# A minibinder interface on an alpha-tectorin-like protein

The target was an alpha-tectorin-like protein from Osteoglossocephalai, and the sequence used may represent a single domain of it.

Target sequence: MIPYHDAHFTCPYEGDVEVQVNQQMYVAVEVEGVDRSQIATVLDNCWATPVNDIDYQIRWNLIIRECPNPEDGTVEVLQNGIDTTSRFSFRVFTFTRPSDQIFLHCQMHLCLVQNGRCAQSCNPGHRRRRRRSLAFYHSAAITMGLKKS

The site combined several target strands with their neighbouring loops, one of them rich in arginine. The starting design was a 65-residue minibinder with five strands.

Starting sequence: DDNRIRLYLKNSDGDWNEIINLPGDSLEIVIESDDDDTYDFRLRKYYKDDDGDWILKRTRDIHVR

Modelled complex:
């Protein structure tokens, strides 16, 4: 998981990730070691917590079932299920309790590209295509920490 | 760090193409399609022995309907 300064994903953060409240944050998730012509990454769920605990009860959802959380209004899914890199953006916020850190967590999966797409459309009225899953073990989540200044 | 998974998909010519080569001992892949296409996968699991050599631990062929 790699944070970027810009909407074109050209300027990654280096070292500690220091951000300000209301700053737009750009995030990329990339997988290596896969055939880029046949495998895409899909972000299933992404959320934020005030402590580094993926199961923390206080959380804010950013991506729900591959789509932006409609209750946030600032989340954009820029690229998902097309190639080996998924990208989204959101506006940095503060939890009700004071905290100088935000931890981002994402669950994702790999998808065999058929007919050029793996992710469902987030538009109303879209019908899901047939979905078959091959799982040999459980998938893991990815976590990244942000410091507020 | 001592485990690796390789996954192969059989193409239309009957040849095995490697589509995944990742560290770890677990894998999930999703297939979304509009029809009843079938797929043949080959899964190979490796471990790294004490000498640093990768040893094939298991091969499993999987037919998806």
């Amino acid at each position: 998981m790699i944070p970027y300064h810009d909407a074109h994903f050209t300027c990654p953060y280096e070292g500690d990730v220091e951000v300000q409240v209301n700053q737009q944050m750009y995030v990329a998730v990339e997988v290596e070691g896969v055939d880029r012509s046949q495998i895409a990454t899909v972000l299933d769920n992404c959320w934020a917590t005030p402590v580094n605990d993926i199961d923390y009860q206080i959380r804010w959802n950013l991506i729900i079932r591959e789509c932006p959380n409609p209750e946030d209004g600032t989340v954009e899914v820029l690229q998902n299920g097309i190639d080996t890199t998924s990208r989204f953006s959101f506006r940095v916020f503060t939890f009700t309790r004071p905290s100088d850190q935000i931890f981002l967590h994402c669950q994702m999966h790999l998808c065999l590209v058929q007919n050029g797409r793996c992710a469902q459309s987030c538009n109303p009225g879209h019908r899901r295509r047939r979905r078959r899953s091959l799982a040999f073990y459980h998938s893991a989540a990815i976590t990244m920490g942000l410091k507020k200044s | 760090d001592d485990n690796r998974i390789r996954l192969y998909l059989k193409n239309s010519d009957g040849d095995w193409n490697e589509i995944i080569n990742l560290p770890g001992d677990s894998l999930e892949i999703v297939i979304e399609s509009d029809d009843d296409d079938t797929y043949d996968f080959r899964l190979r699991k490796y471990y790294k022995d004490d000498d640093g050599d990768w040893i094939l631990k298991r091969t499993r062929d999987i037919h998806v309907r």

All structures and changes in binding described here were predicted, and none was measured. Each candidate was made from the current lead, meaning the best design so far, and compared with it. Its mutations were carried forward only if it became the lead.

## Binder strands 4 and 5 and the C-terminus

The first candidate carried F41W on strand 4, where the phenylalanine rested against target L134. The binder with F41W was predicted to be a weaker hit than the starting design. It could not be placed on the target with confidence, so its contacts were unknown. The larger indole may not have fitted the space available to a phenyl ring.

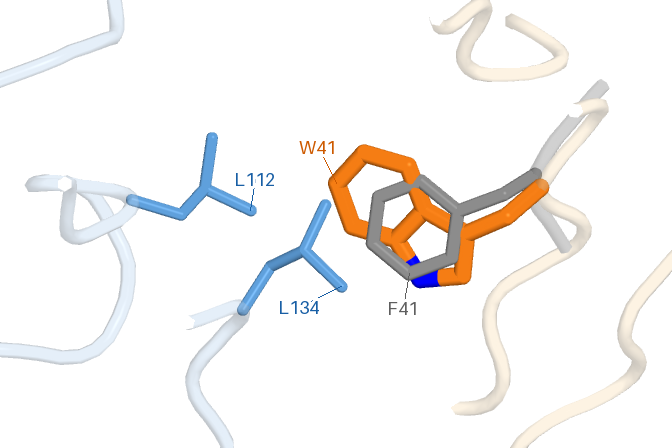
F41W beside target L112 and L134, with the old side chain gray, the new one orange and target residues blue. Here and below, any dashes link polar atoms that lie close in one sampled model; the text goes by what most predictions agree on, which may be fewer bonds.

K45R, on the same strand, replaced a lysine that only grazed target Y137. This variant was about the same as the current lead in predicted binding. The arginine lay against Y137 and hydrogen-bonded to it, but the added contact brought no clear benefit, and K45 stayed.

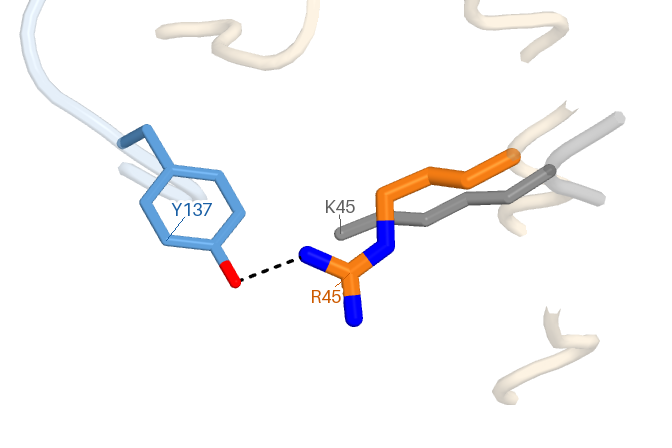
K45R beside target Y137.

R65Q changed the binder's terminal residue, whose backbone hydrogen-bonded to target R132. As far as predicted binding went, R65Q was beneficial, and this candidate became the lead. The glutamine had no lasting contact with the target, but the binder shifted. Its I20 moved from target V34 and I39 to F136, while its L22 and P23 reached target H138. Removing a positive charge near the arginine-rich loop may have eased repulsion.

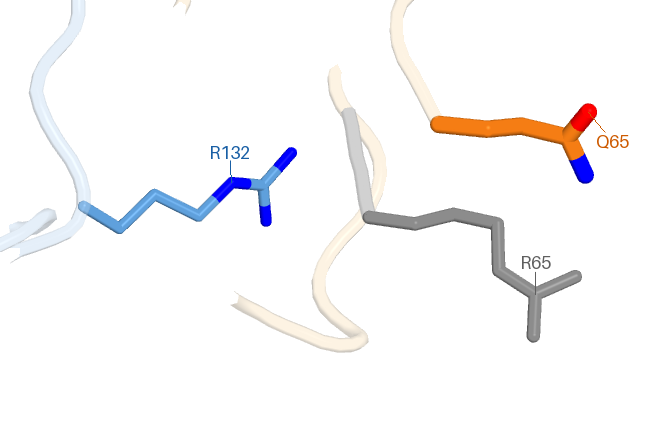
R65Q beside target R132.

R60E reversed a charge on strand 5, at a residue with no persistent target contact. Set against the current lead, the variant was predicted to bind more weakly. The glutamate also found no partner, yet the binder moved, and its I20 left target F136 while its L22 and P23 lost target H138. Contacts at position 60 did not explain the result.

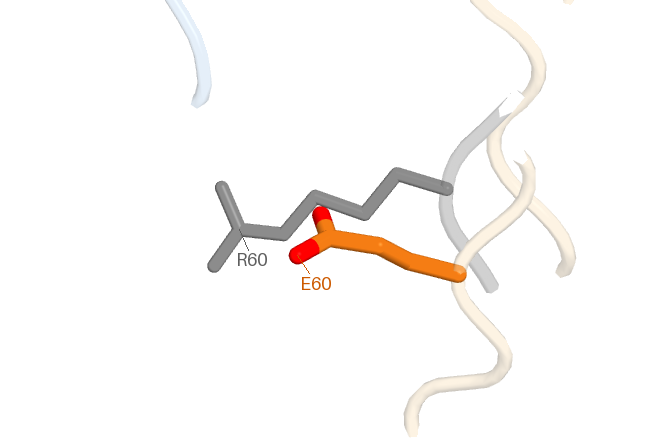
R60E, with no target residue close enough to be drawn.

## Binder strands 1 to 3 and the loop after strand 3

D35G removed a loop side chain that brushed target R132. The predicted outcome was a loss of binding. The glycine made only marginal contact with target R130, and the binder shifted, its I20 trading target L110 and F136 for V34 and I39. With the loop sequence as it then stood, extra flexibility may have favored a poorer placement.

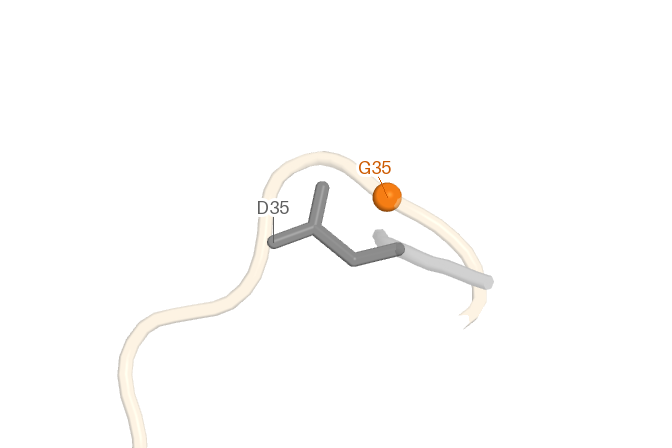
D35G, with the old binder laid onto the new pose and no target residue close enough to be drawn.

E32D shortened a strand 3 residue whose backbone paired with that of target S133. The binder with E32D was a weaker predicted hit than the current lead. The aspartate lost that pairing and only skimmed target R117, R130 and R132, while binder L7 and I20 came away from target F136. The charge was unchanged, so aspartate's shorter reach or poor strand propensity was the likelier cause.

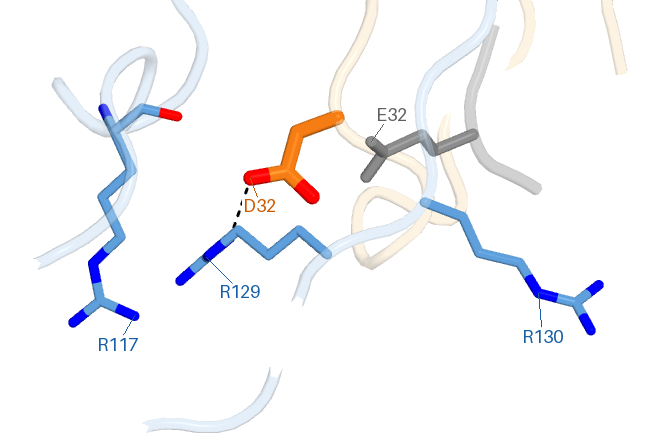
E32D near target R117, R129 and R130, with the old binder laid onto the new pose.

E32N put a short, neutral amide at the same position opposite target S133. This variant was computed to be a weaker binder than the current lead. The asparagine hydrogen-bonded to the backbone of target R117 instead, and the shifted binder gave up contacts with target F136 and H138. Like aspartate, asparagine tends to favor turns and may have supported the strand pairing poorly.

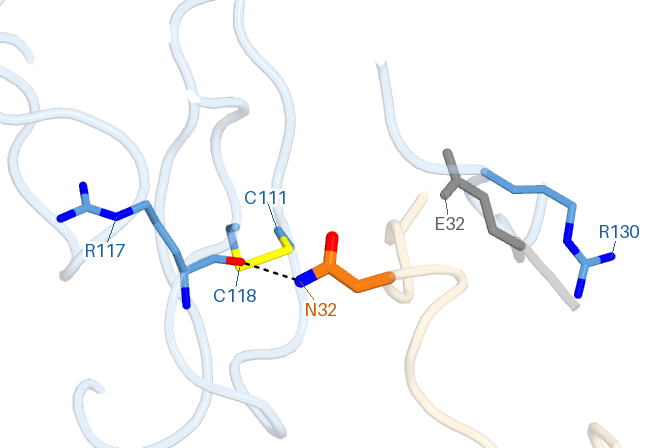
E32N near target C111, R117, C118 and R130, with the old binder laid onto the new pose.

The next candidate combined L7M, L22Y, I29L and D36Q. Binder L7 and I29 had leaned on target F136 and binder L22 on target H138, while D36 had no regular partner. For predicted binding, the combination was strongly detrimental, and no reliable placement emerged. Reshaping several hydrophobic side chains may have spoiled the fit, but no single mutation could be blamed.

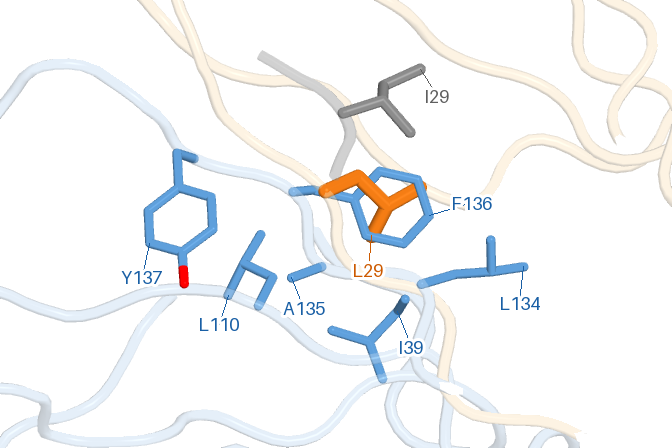
I29L among target I39, L110, L134, A135, F136 and Y137, with the variant laid onto the earlier design's pose.

L7F, L22F, L27F and E32R also came together. The leucines had covered target F136 and H138, and the glutamate's backbone had paired with target S133. Against the current lead, the variant was predicted to bind far more weakly. Its position on the target was uncertain. Crowding by the new rings and repulsion between binder R32 and the target's arginines were both plausible, but could not be separated.

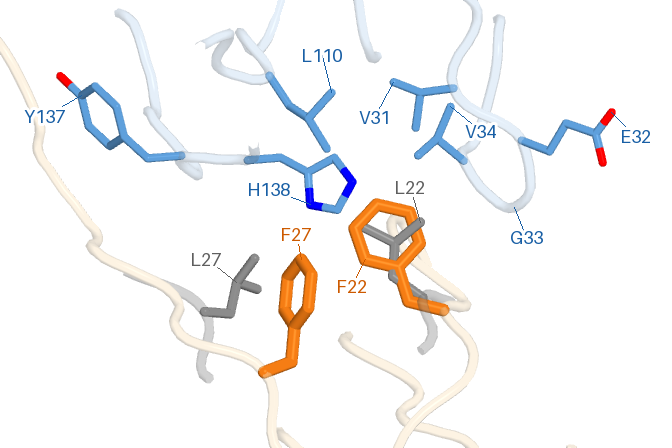
L22F and L27F near target V31 to V34, L110, Y137 and H138.

E32Y placed an aromatic ring on the residue paired with target S133. The modelled outcome was a loss of binding. The tyrosine lay against target C111, R129 and R131 and hydrogen-bonded to Q120, but the S133 pairing disappeared and the shifted binder lost contacts with target F136 and H138. The new interactions apparently did not repay those losses.

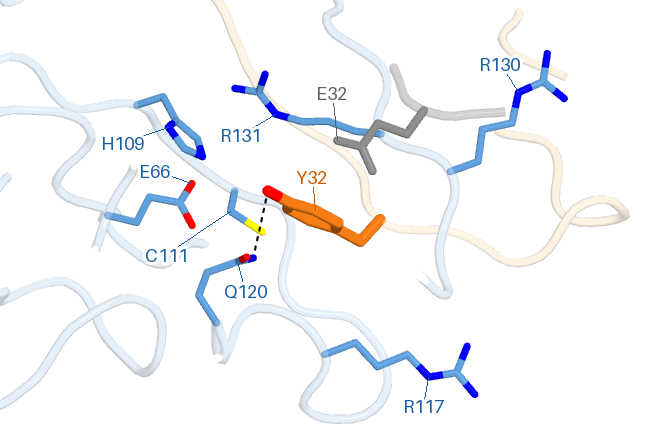
E32Y near target C111, Q120, R130 and R131, with the old binder laid onto the new pose.

N21R altered a strand 2 residue that shared a backbone hydrogen bond with target G33. The binder with N21R was predicted to be a far weaker hit than the current lead. No dependable complex was obtained, so contacts offered no explanation. A long, charged side chain may have been hard to accommodate where the backbones met.

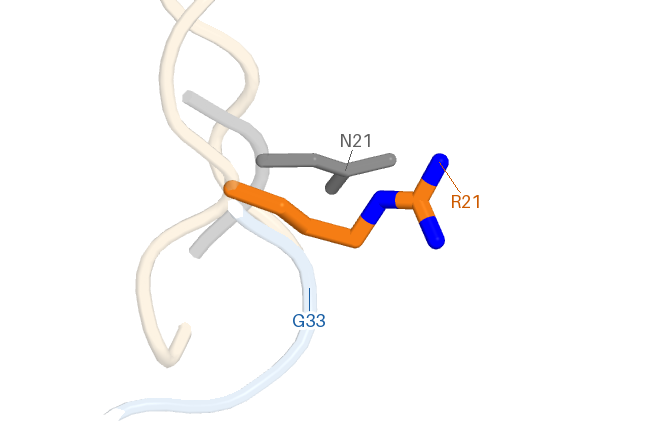
N21R beside target G33.

I31P, E32F, S33G and D34E rewrote the end of strand 3 and the start of the loop. Binder I31 had touched target L134, and binder E32 had paired with target S133. Binder S33 had no stable contact, and D34 only grazed target R130 and R131. This variant was a stronger predicted binder than the current lead and replaced it.

The proline kept the contact with target L134. The phenylalanine preserved the backbone pairing while lying across target S133, L134 and A135. The glycine brushed target R132, the glutamate rested against it, and binder I20 regained target I39. Added nonpolar packing and a reshaped turn could both have helped, though this candidate alone could not apportion the credit.

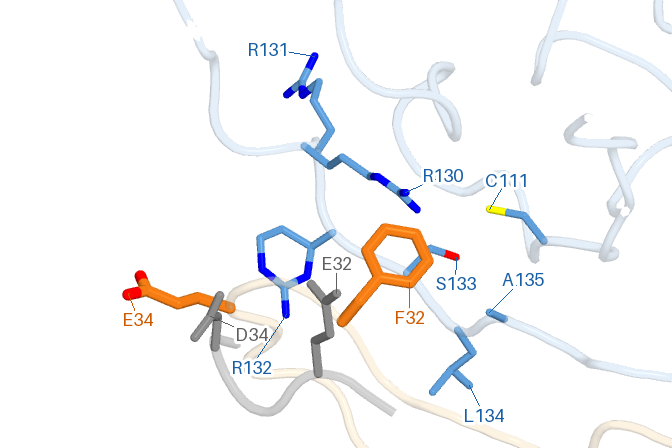
E32F and D34E beside target C111 and R130 to A135.

## Around target F136 and R132

L7K put a charge on strand 1, where the leucine had rested on target F136. As far as predicted binding went, it was severely detrimental. The model gave no trustworthy arrangement of the complex. Burying lysine in a hydrophobic patch probably carried a large cost, either to the interface or to the binder's own fold.

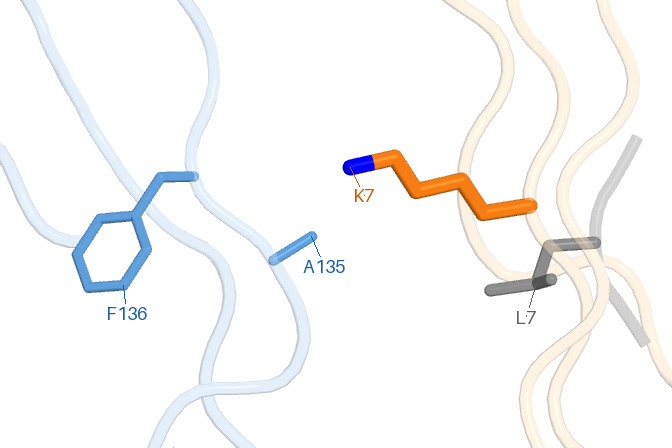
L7K near target A135 and F136.

D35G was tried again in the rewritten loop, where the aspartate had no consistent target contact. Compared with the current lead, the variant was predicted to bind far more tightly, and it became the lead. The glycine itself hardly met target R132, but neighbouring binder E34 gained packing and a salt bridge with target R129, plus a backbone hydrogen bond with target R130. Glycine probably allowed a bend that put E34 in position. The same mutation had hurt before binder positions 31 to 34 changed, so its value depended on those neighbours.

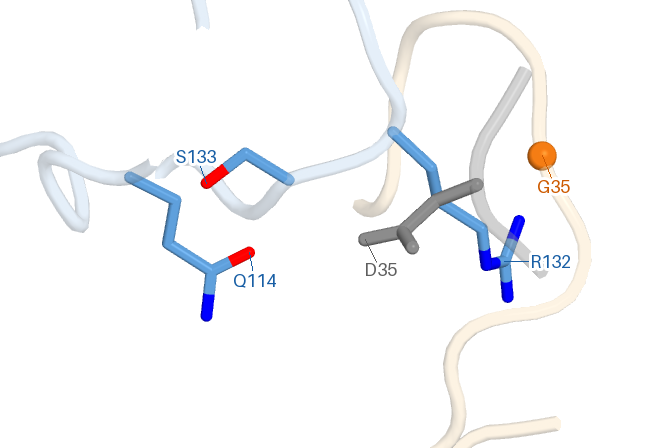
D35G near target Q114, R132 and S133.

E28T changed a strand 3 residue whose backbone paired with target Y137. The computed outcome was no real change in binding, and E28 stayed. Threonine kept the same hydrogen bond, suggesting that the backbone mattered more here than the side chain.

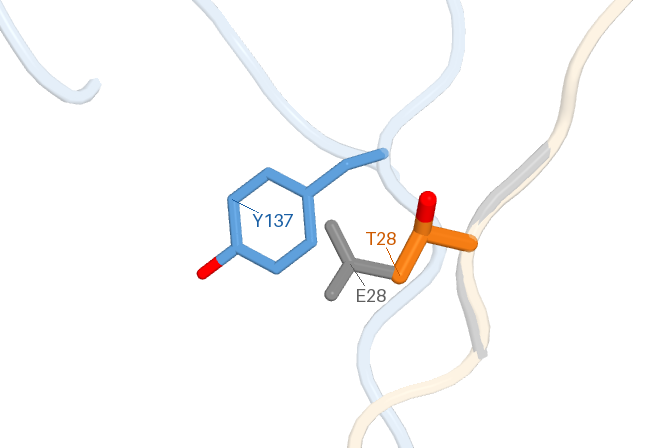
E28T beside target Y137.

L22F, this time alone, enlarged the strand 2 residue lying against target H138. The binder with L22F was a weaker predicted hit than the current lead. The ring kept H138 and also reached target V31, V34 and L110, but binder I20 lost target I39. The extra bulk may have disturbed neighbouring packing even as it touched more of the target.

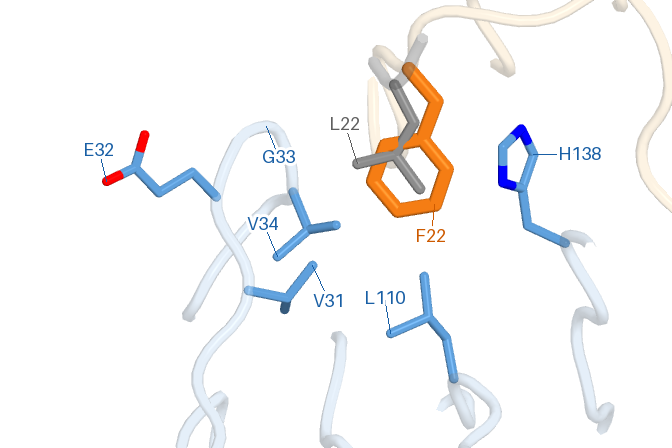
L22F among target V31 to V34, L110 and H138.

Another candidate combined I20M, D36Y, D37Q and Q65K. Binder I20 had sat against target I39, L110 and F136. Binder D36 had skimmed target R132, to which binder D37 and, by this stage, Q65 made backbone hydrogen bonds. The variant was comparable to the current lead in predicted binding and was not kept.

The methionine added target V34, binder I19 lost target I39, and the contacts with target R132 persisted, probably because they relied largely on the binder's backbone. Positive charge returned at position 65 without a net penalty, although opposing effects could have cancelled.

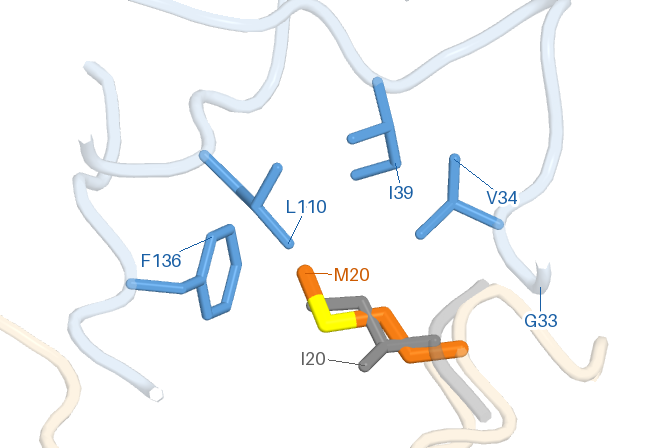
I20M among target G33, V34, I39, L110 and F136.

F32Q replaced the ring that lay against target C111, R130, S133, L134 and A135. In terms of predicted binding, the mutation was detrimental. The glutamine kept the backbone pairing with target S133, touched A135 and hydrogen-bonded to Y137, but the broader packing vanished, and binder E34 no longer rested on target R129. This single change supported a contribution from the phenyl ring itself.

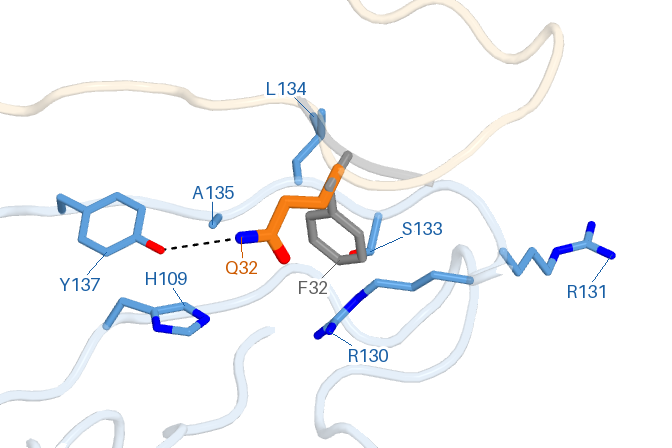
F32Q near target H109, R130, R131, S133, L134, A135 and Y137.

## The interface as a whole

The best design carried I31P, E32F, S33G, D34E, D35G and R65Q. It was predicted to bind far better than the starting design, and its interface was modelled with confidence.

Final sequence: DDNRIRLYLKNSDGDWNEIINLPGDSLEIVPFGEGDDTYDFRLRKYYKDDDGDWILKRTRDIHVQ

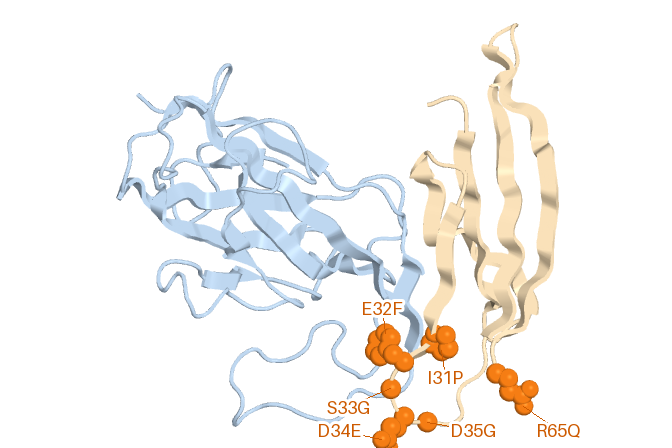
The whole final complex, with the target pale blue, the binder pale orange and side chains that differ from the start as orange spheres.

The predictions favored a binder strand paired along the target's backbone, with binder positions 28, 30 and 32 meeting target Y137, A135 and S133. Binder I19 and N21 added backbone bonds to target D35 and G33. Position 28 accepted glutamate or threonine, whereas position 32 did best with phenylalanine. Glutamine fell short of it, and aspartate, asparagine and even tyrosine fell short of glutamate beside the earlier loop.

They also favored hydrophobic side chains of about the original size at binder L7, I20, L22, L27, I29 and F41, which together covered target I39, L110, L134, F136 and H138. Opposite the target's arginines, they preferred the binder turn containing P31, G33 and G35, with acidic E34 reaching target R129 and the backbone engaging target R130 and R132.

The changes to avoid, on these predictions, were lysine at binder position 7, arginine at 21, glutamate at 60, larger aromatic side chains at 22 or 41, and new contacts gained at the expense of the strand pairing or the packing around target F136.